The target is the Copia protein of Austropuccinia psidii MF-1.

Target sequence: MLTGWADADYANAKDDWKSITGYVVFALGNPVCWLSKKQSVVAQSTTEAEYIAMNICMKQLRWITFVFNDLGYGTIQPILYNNNSGAVTISKQASLNANTKHIEVRYQYIRDCGMKKLVAVVQVSTNDMIADILTKPLGVIKIQEVFRQLHLKDCGGVL

Starting minibinder sequence: MIKVYQKKEPGAVTFTFKDGDETLAVLRVYYDKKLKLIMFQIFFYDPDFQIPDEIWKEGIEILKQ

Here is the predicted structure of the unmutated complex.
Amino acid sequence: MLTGWADADYANAKDDWKSITGYVVFALGNPVCWLSKKQSVVAQSTTEAEYIAMNICMKQLRWITFVFNDLGYGTIQPILYNNNSGAVTISKQASLNANTKHIEVRYQYIRDCGMKKLVAVVQVSTNDMIADILTKPLGVIKIQEVFRQLHLKDCGGVL
Amino acid sequence: MIKVYQKKEPGAVTFTFKDGDETLAVLRVYYDKKLKLIMFQIFFYDPDFQIPDEIWKEGIEILKQ
């Protein structure tokens, strides 16, 4: 099973109001990929901030699927979890209309993958969003503490 | 210019990707004894960085030795 958990902390950076993306990807019960990073653009809503985080996580899920095929582990449909009902709903809509034209091209990637059923997009509760810790300002949180909360293993001291 | 640093350990190899003093990503390729499979872990510092295919294949070949 390949699962991704994407979350965003809307407009939390005090100096420029940028949101923070956090994601973690699990494969076969192991965390295999993660990120915590300030978004490069200023999101105009909670839904937009979540969509940006989902886009980045979606790219990783697709790439890991190719790696697993190359390793001979078989075909896996990834699942992308997000706790924002608006972002999940938009990812499942088949129609494009004038109200969605202002969405950046990279947000359309999530909808295309979901519509082609390349990745399943599933809503989870805020309490079950395991990527939440990765959206916090990590200037005061050591990476080891983040790994402990996510049950990540130290990968040889490079972190 | 991106430089790749390699560290070998029993049952694992770690690749660090740097551009000057900036780390772009760290890739660990290892044999998971519980799953009996070659597995990996990736920490991205740059969300746009992509792990080269030849490094994946090199990591797998090192573990098969």

All structures and effects on binding here are a model's predictions, not measurements.

Q: Does D53I improve recognition of the target over the starting design, which serves as the first template?

A: No, predicted recognition worsens, and the template stays. Binder D53, in the helix, has no steady partner on the target, and the mutant cannot be placed with confidence, so the contacts do not explain the loss.

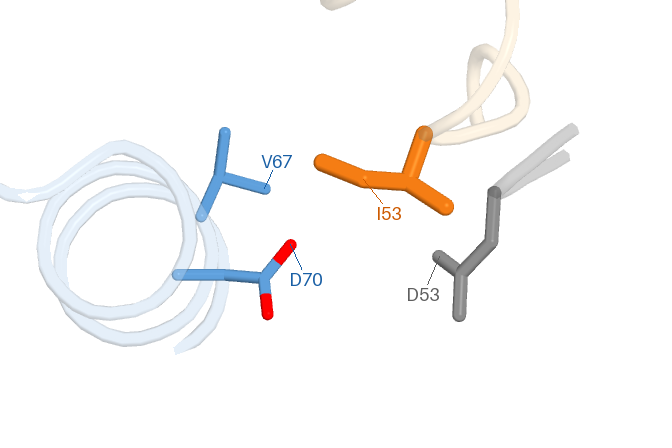
D53I near target V67 and D70, with the old side chain gray, the new one orange and target residues blue. Throughout, dashed lines are the polar contacts of just the one model drawn; some don't hold up in repeat predictions, and the text doesn't count them.

Q: How does F40Y compare with the template?

A: It is predicted to fall far short and is dropped. Binder F40, on strand 4, nestles against target V32, I64 and F68, whereas the mutant has no reliable docked position. Tyrosine adds only a hydroxyl, which suggests that this greasy patch lacks either room or a hydrogen-bond partner for it.

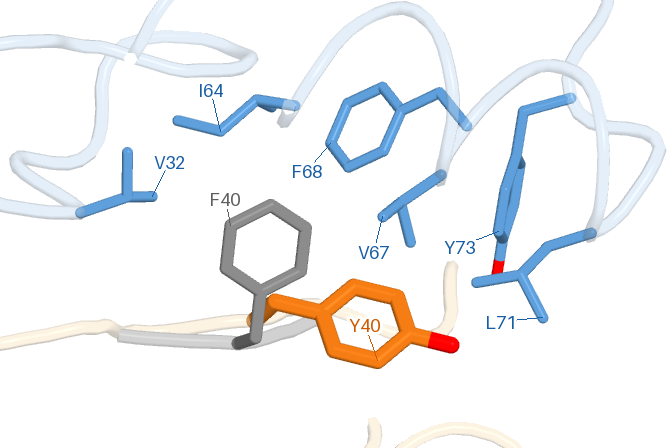
F40Y among target V32, I64, V67, F68, L71 and Y73.

Q: True or false: F43S/K57D and the template bind about equally?

A: False; predicted binding is far worse, and neither substitution is kept. Binder F43, on strand 4, lies against target W34, I143 and L159, while K57, in the binder's helix, only grazes target D70. The model finds no convincing arrangement for the mutant. Serine may give up too much contact surface and aspartate may repel D70, but the two effects cannot be separated.

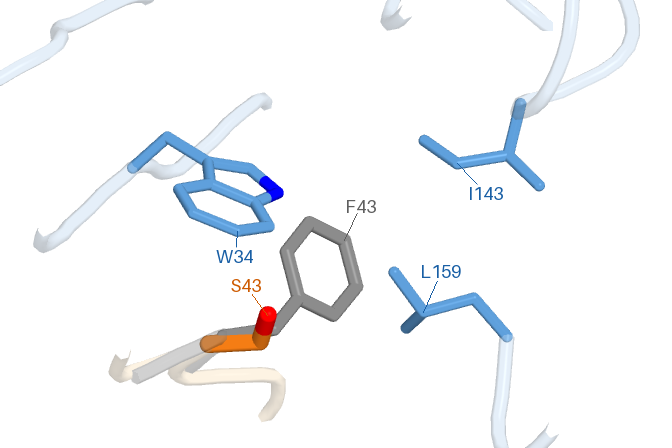
F43S, with the mutant laid onto the template's pose, beside target W34, I143 and L159.

Q: Is W56I likely to improve, impair or maintain binding?

A: It is predicted to improve binding and becomes the template. In the binder's helix, W56 touches target W63 and V67; isoleucine keeps only W63. Binder K57 gains a salt bridge to target D70 and binder V26 reaches target C155, although binder R28 nears the like charge of target K153 and binder Y45 loses its backbone hydrogen bond to target K37. The smaller side chain may let the helix settle more comfortably.

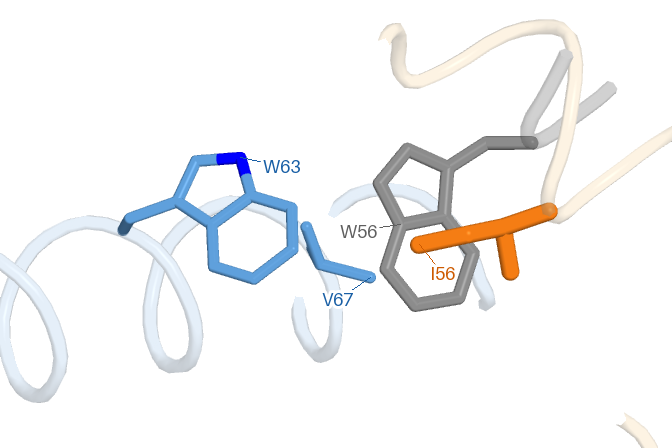
W56I beside target W63 and V67.

Q: Does I38F/D53I confer better recognition?

A: Yes, predicted recognition improves, and both substitutions enter the template. Binder position 38, on strand 4, keeps its backbone hydrogen bond to target Y73. Binder position 53 trades a hydrogen bond to target W63, present in this template, for packing against the target helix at F66, V67 and D70. Binder K57 also reaches target L71, and binder F43 shifts from target L159 to F147.

Covering nonpolar helix surface plausibly helps, yet D53I alone fares worse in the starting design. The difference could come from W56I, I38F or both, so neither new substitution takes the credit alone.

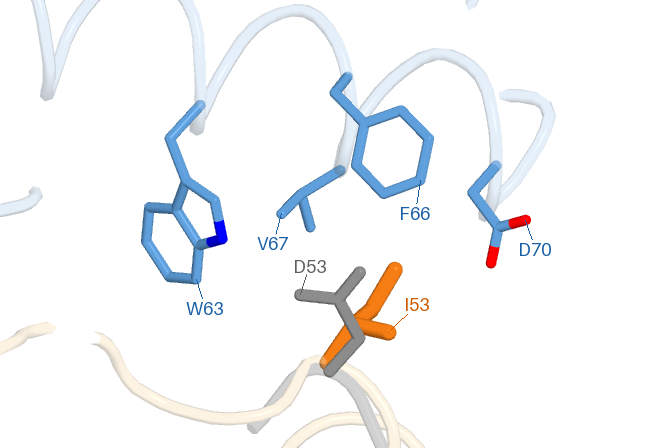
D53I beside target W63, F66, V67 and D70.

Q: How does M39R fare against the template?

A: It is expected to underperform and is set aside. Binder M39, on strand 4, rests on target F68. Arginine instead lies against target N30 and hydrogen-bonds to the backbone of target A27, while binder D32 loses its hydrogen bond to N30. The new polar contact apparently does not repay what it displaces.

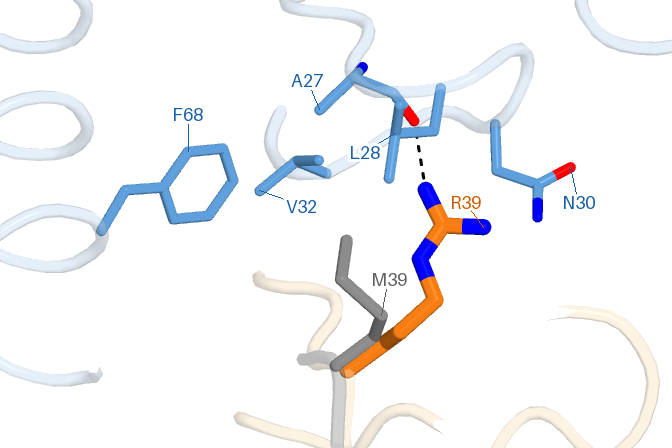
M39R near target A27, L28, N30, V32 and F68.

Q: Is it true that I53M and the template bind about equally?

A: True, as predicted, so I53 stays. Methionine at this binder helix position covers the same target residues, F66, V67 and D70. A flexible nonpolar chain seems to serve as well as a branched one.

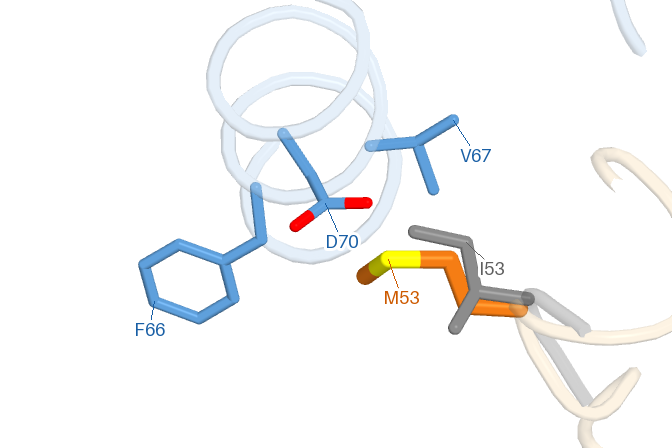
I53M against target F66, V67 and D70.

Q: Would L37F improve, impair or maintain binding?

A: It is predicted to impair binding and is not kept. At binder position 37, on strand 4, both leucine and phenylalanine lean on target Y73. The contacts do not account for the decline, though the larger, rigid ring may fit less well.

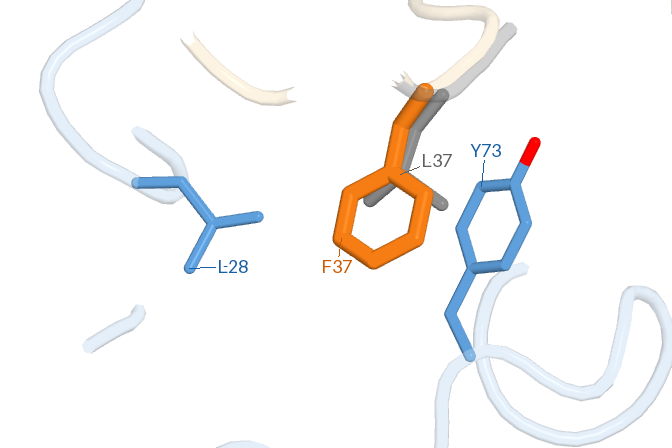
L37F beside target L28 and Y73.

Q: Does L37I improve recognition of the target?

A: No; predicted recognition is about the same, and L37 remains. The binder's isoleucine preserves the contact with target Y73. Together with L37F, this suggests that the site tolerates a change in branching better than added bulk.

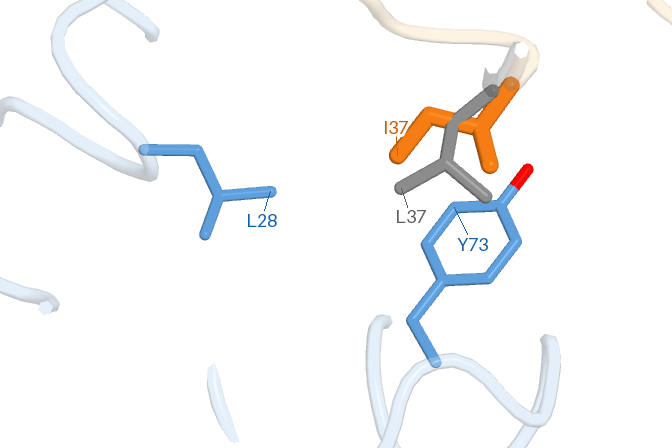
L37I beside target L28 and Y73.

Q: How does I42L affect the binder relative to the template?

A: It is predicted to do worse, so I42 stays. Binder I42, on strand 4, pairs backbone to backbone with target V32 and W34, as neighboring strands do in a sheet, while its side chain meets target C33 and W63. Leucine keeps that packing but loses the hydrogen bond to W34. Binder F44 also loses its backbone bond to W34, and binder P47 leaves target I56. Isoleucine branches next to the backbone, which favors strand geometry and may hold the pairing in place.

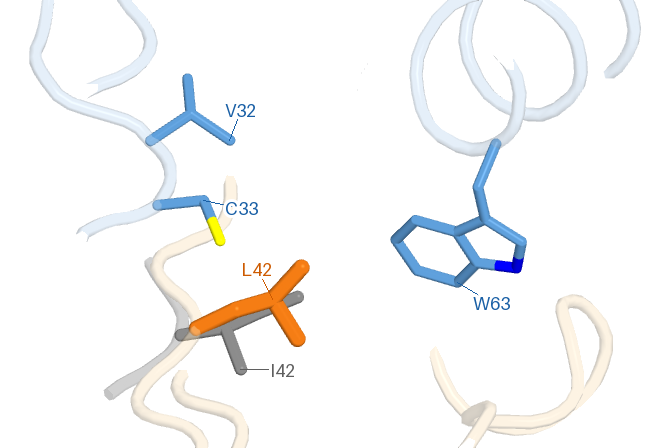
I42L among target V32, C33 and W63.

Q: True or false: Q41R binds about as well as the template?

A: True, by prediction, and the template is unchanged. Binder Q41, on strand 4, touches target W34, and arginine adds target P31. Binder R28 is no longer close to target K153, but binder V26 and F43 lose target C155 and F147, respectively. These gains and losses may cancel.

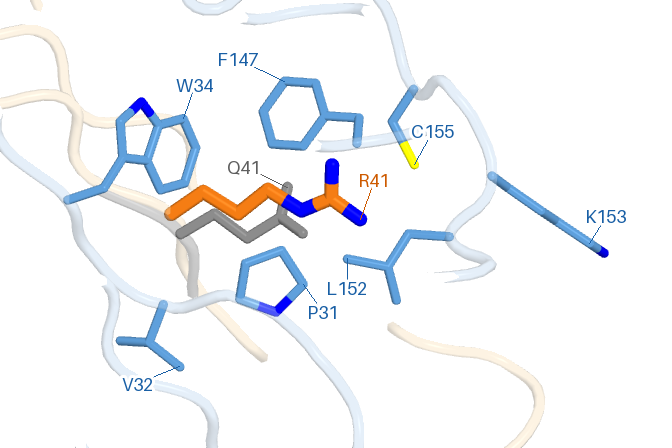
Q41R near target P31, W34, F147, K153 and C155.

Q: Should I53L be expected to strengthen, weaken or maintain binding?

A: It is expected to maintain binding, and I53 is retained. Leucine in the binder's helix meets target F66, V67 and D70, just as isoleucine and methionine do. In this template, the exact shape of the nonpolar side chain appears to matter little.

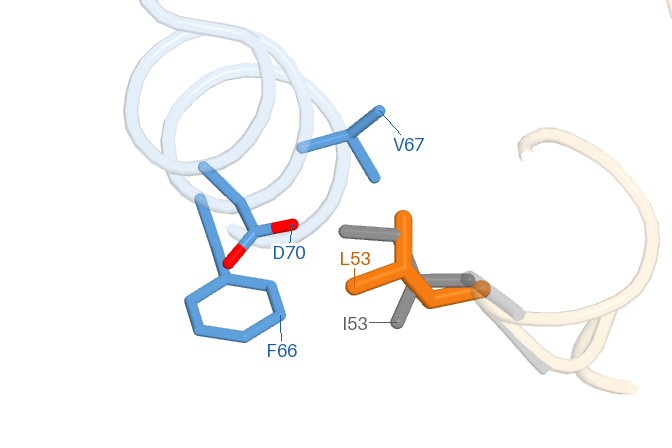
I53L against target F66, V67 and D70.

Q: Does I42P give better recognition of the target?

A: No, predicted recognition worsens greatly, and the mutant is dropped. Proline on binder strand 4 still touches target C33 and W63, but its backbone no longer bonds to target V32 or W34. Binder Q41, F43 and F44 also lose packing, and new contacts from binder F40 and I51 evidently do not compensate. Proline lacks an amide hydrogen and restricts the backbone, so it probably breaks the strand pairing.

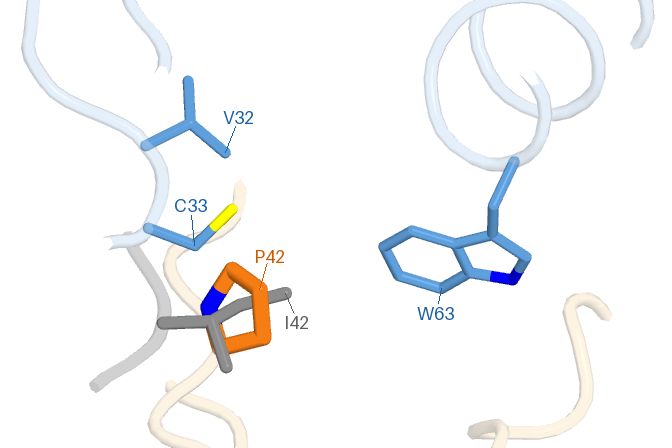
I42P among target V32, C33 and W63.

Q: How does F43R measure up to the template?

A: It is predicted to outperform the template and replaces it. On binder strand 4, F43 contacts target W34 and F147, while arginine keeps only W34. Binder F40 gains target I64, binder P47 moves from target K37 to target L35, and binder Q41 leaves W34. Arginine can lie along a tryptophan ring with its charge exposed to water, which may let neighboring residues seat better, though the contacts do not settle the cause.

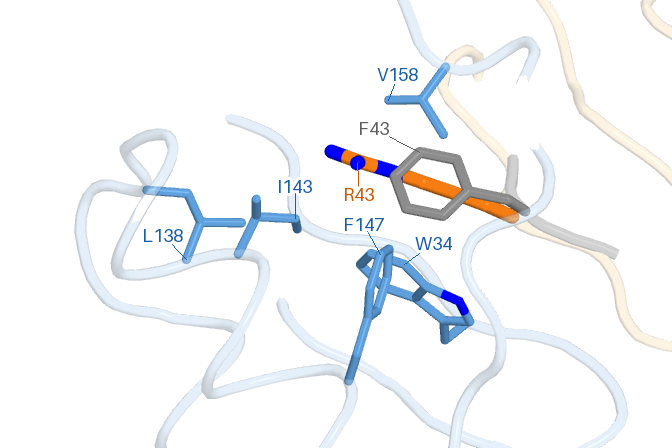
F43R near target W34, L138, I143, F147 and V158.

Q: Is it true that Q41L/Y45W and the template bind about equally?

A: True; they are predicted to be similar, and neither substitution is carried forward. Binder Q41 only brushes the target, whereas leucine sits against target P31, V32 and F147. In the binder loop after strand 4, Y45 hydrogen-bonds to the backbone of target V158, and tryptophan packs against that residue instead. Binder V26 and Y30 also reach target L159 and L152, respectively. The added packing may merely offset the lost bond.

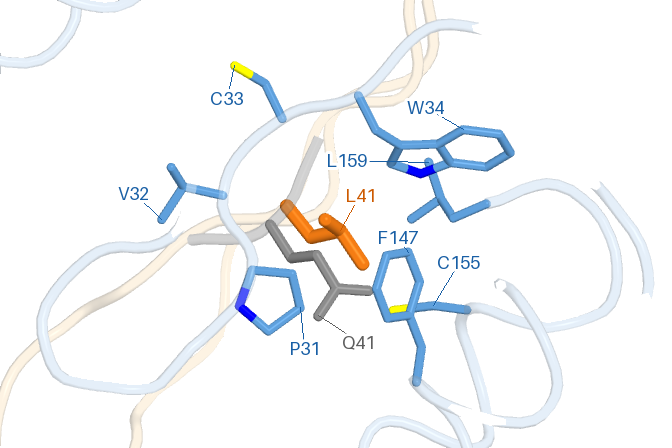
Q41L near target P31, V32, W34 and F147.

Q: Is R28E likely to improve, impair or maintain binding?

A: It is predicted to maintain binding, so R28 stays. On binder strand 3, arginine touches target C155. Glutamate instead forms a salt bridge with target K153, which binder Y30 and Q41 now contact too. The charges match better, but the pairing may only just repay the cost of shedding water.

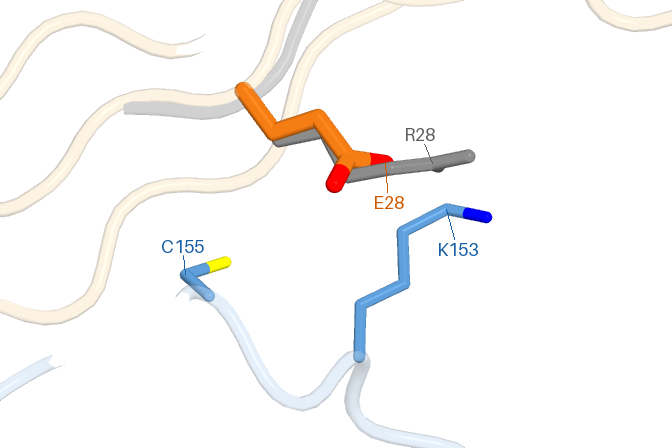
R28E beside target K153 and C155.

Q: Does P47D confer improved recognition?

A: No; predicted recognition is essentially unaffected, and P47 is kept. This binder loop proline rests on target L35 and I56. Aspartate keeps the latter and forms a salt bridge with target K37, while binder Q50 picks up target Q60 and W63 and binder Q41 meets target K153. The contacts do not explain why these additions bring no gain.

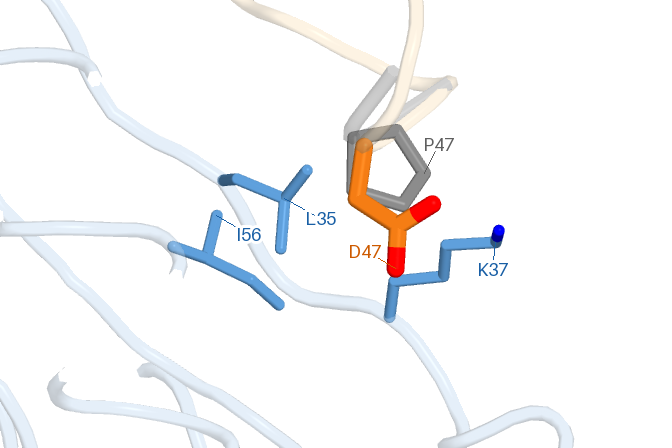
P47D beside target L35, K37 and I56.

Q: Which design comes out best overall?

A: The I38F/F43R/D53I/W56I mutant, which is predicted to bind far better than the starting design and has a confidently modelled interface.

Its sequence: MIKVYQKKEPGAVTFTFKDGDETLAVLRVYYDKKLKLFMFQIRFYDPDFQIPIEIIKEGIEILKQ

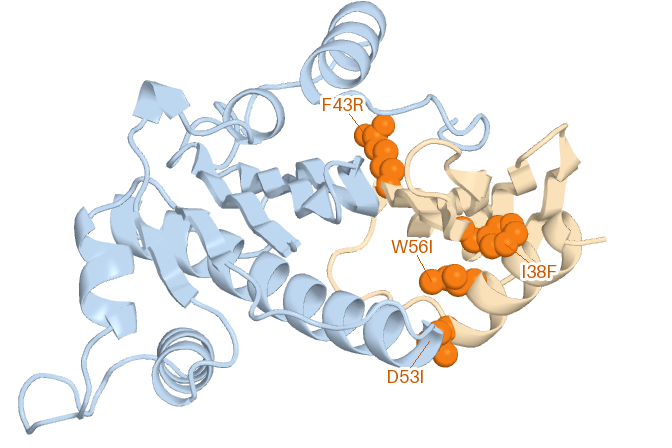
The final complex, with the target pale blue, the binder pale orange and the side chains that differ from the start as orange spheres.

Q: What does this target want from a binder?

A: The predictions favor a binder strand that pairs with the backbone of target V32 and W34. On it, they favor isoleucine at 42, phenylalanine at 40 against target V32, I64 and F68, methionine over arginine at 39, and leucine or isoleucine at 37. At binder position 43, beside target W34, arginine does better than phenylalanine.

Along the target helix from W63 to L71, they favor a binder helix with isoleucine rather than tryptophan at 56. With that and binder F38 in place, isoleucine, leucine and methionine serve alike at 53, and the best design keeps binder K57 paired with target D70.

The substitutions to avoid most are I42P, F40Y and the F43S/K57D pair, followed by I42L, M39R and L37F. Extra salt bridges from binder positions 28 and 47 are tolerated but bring no predicted advantage.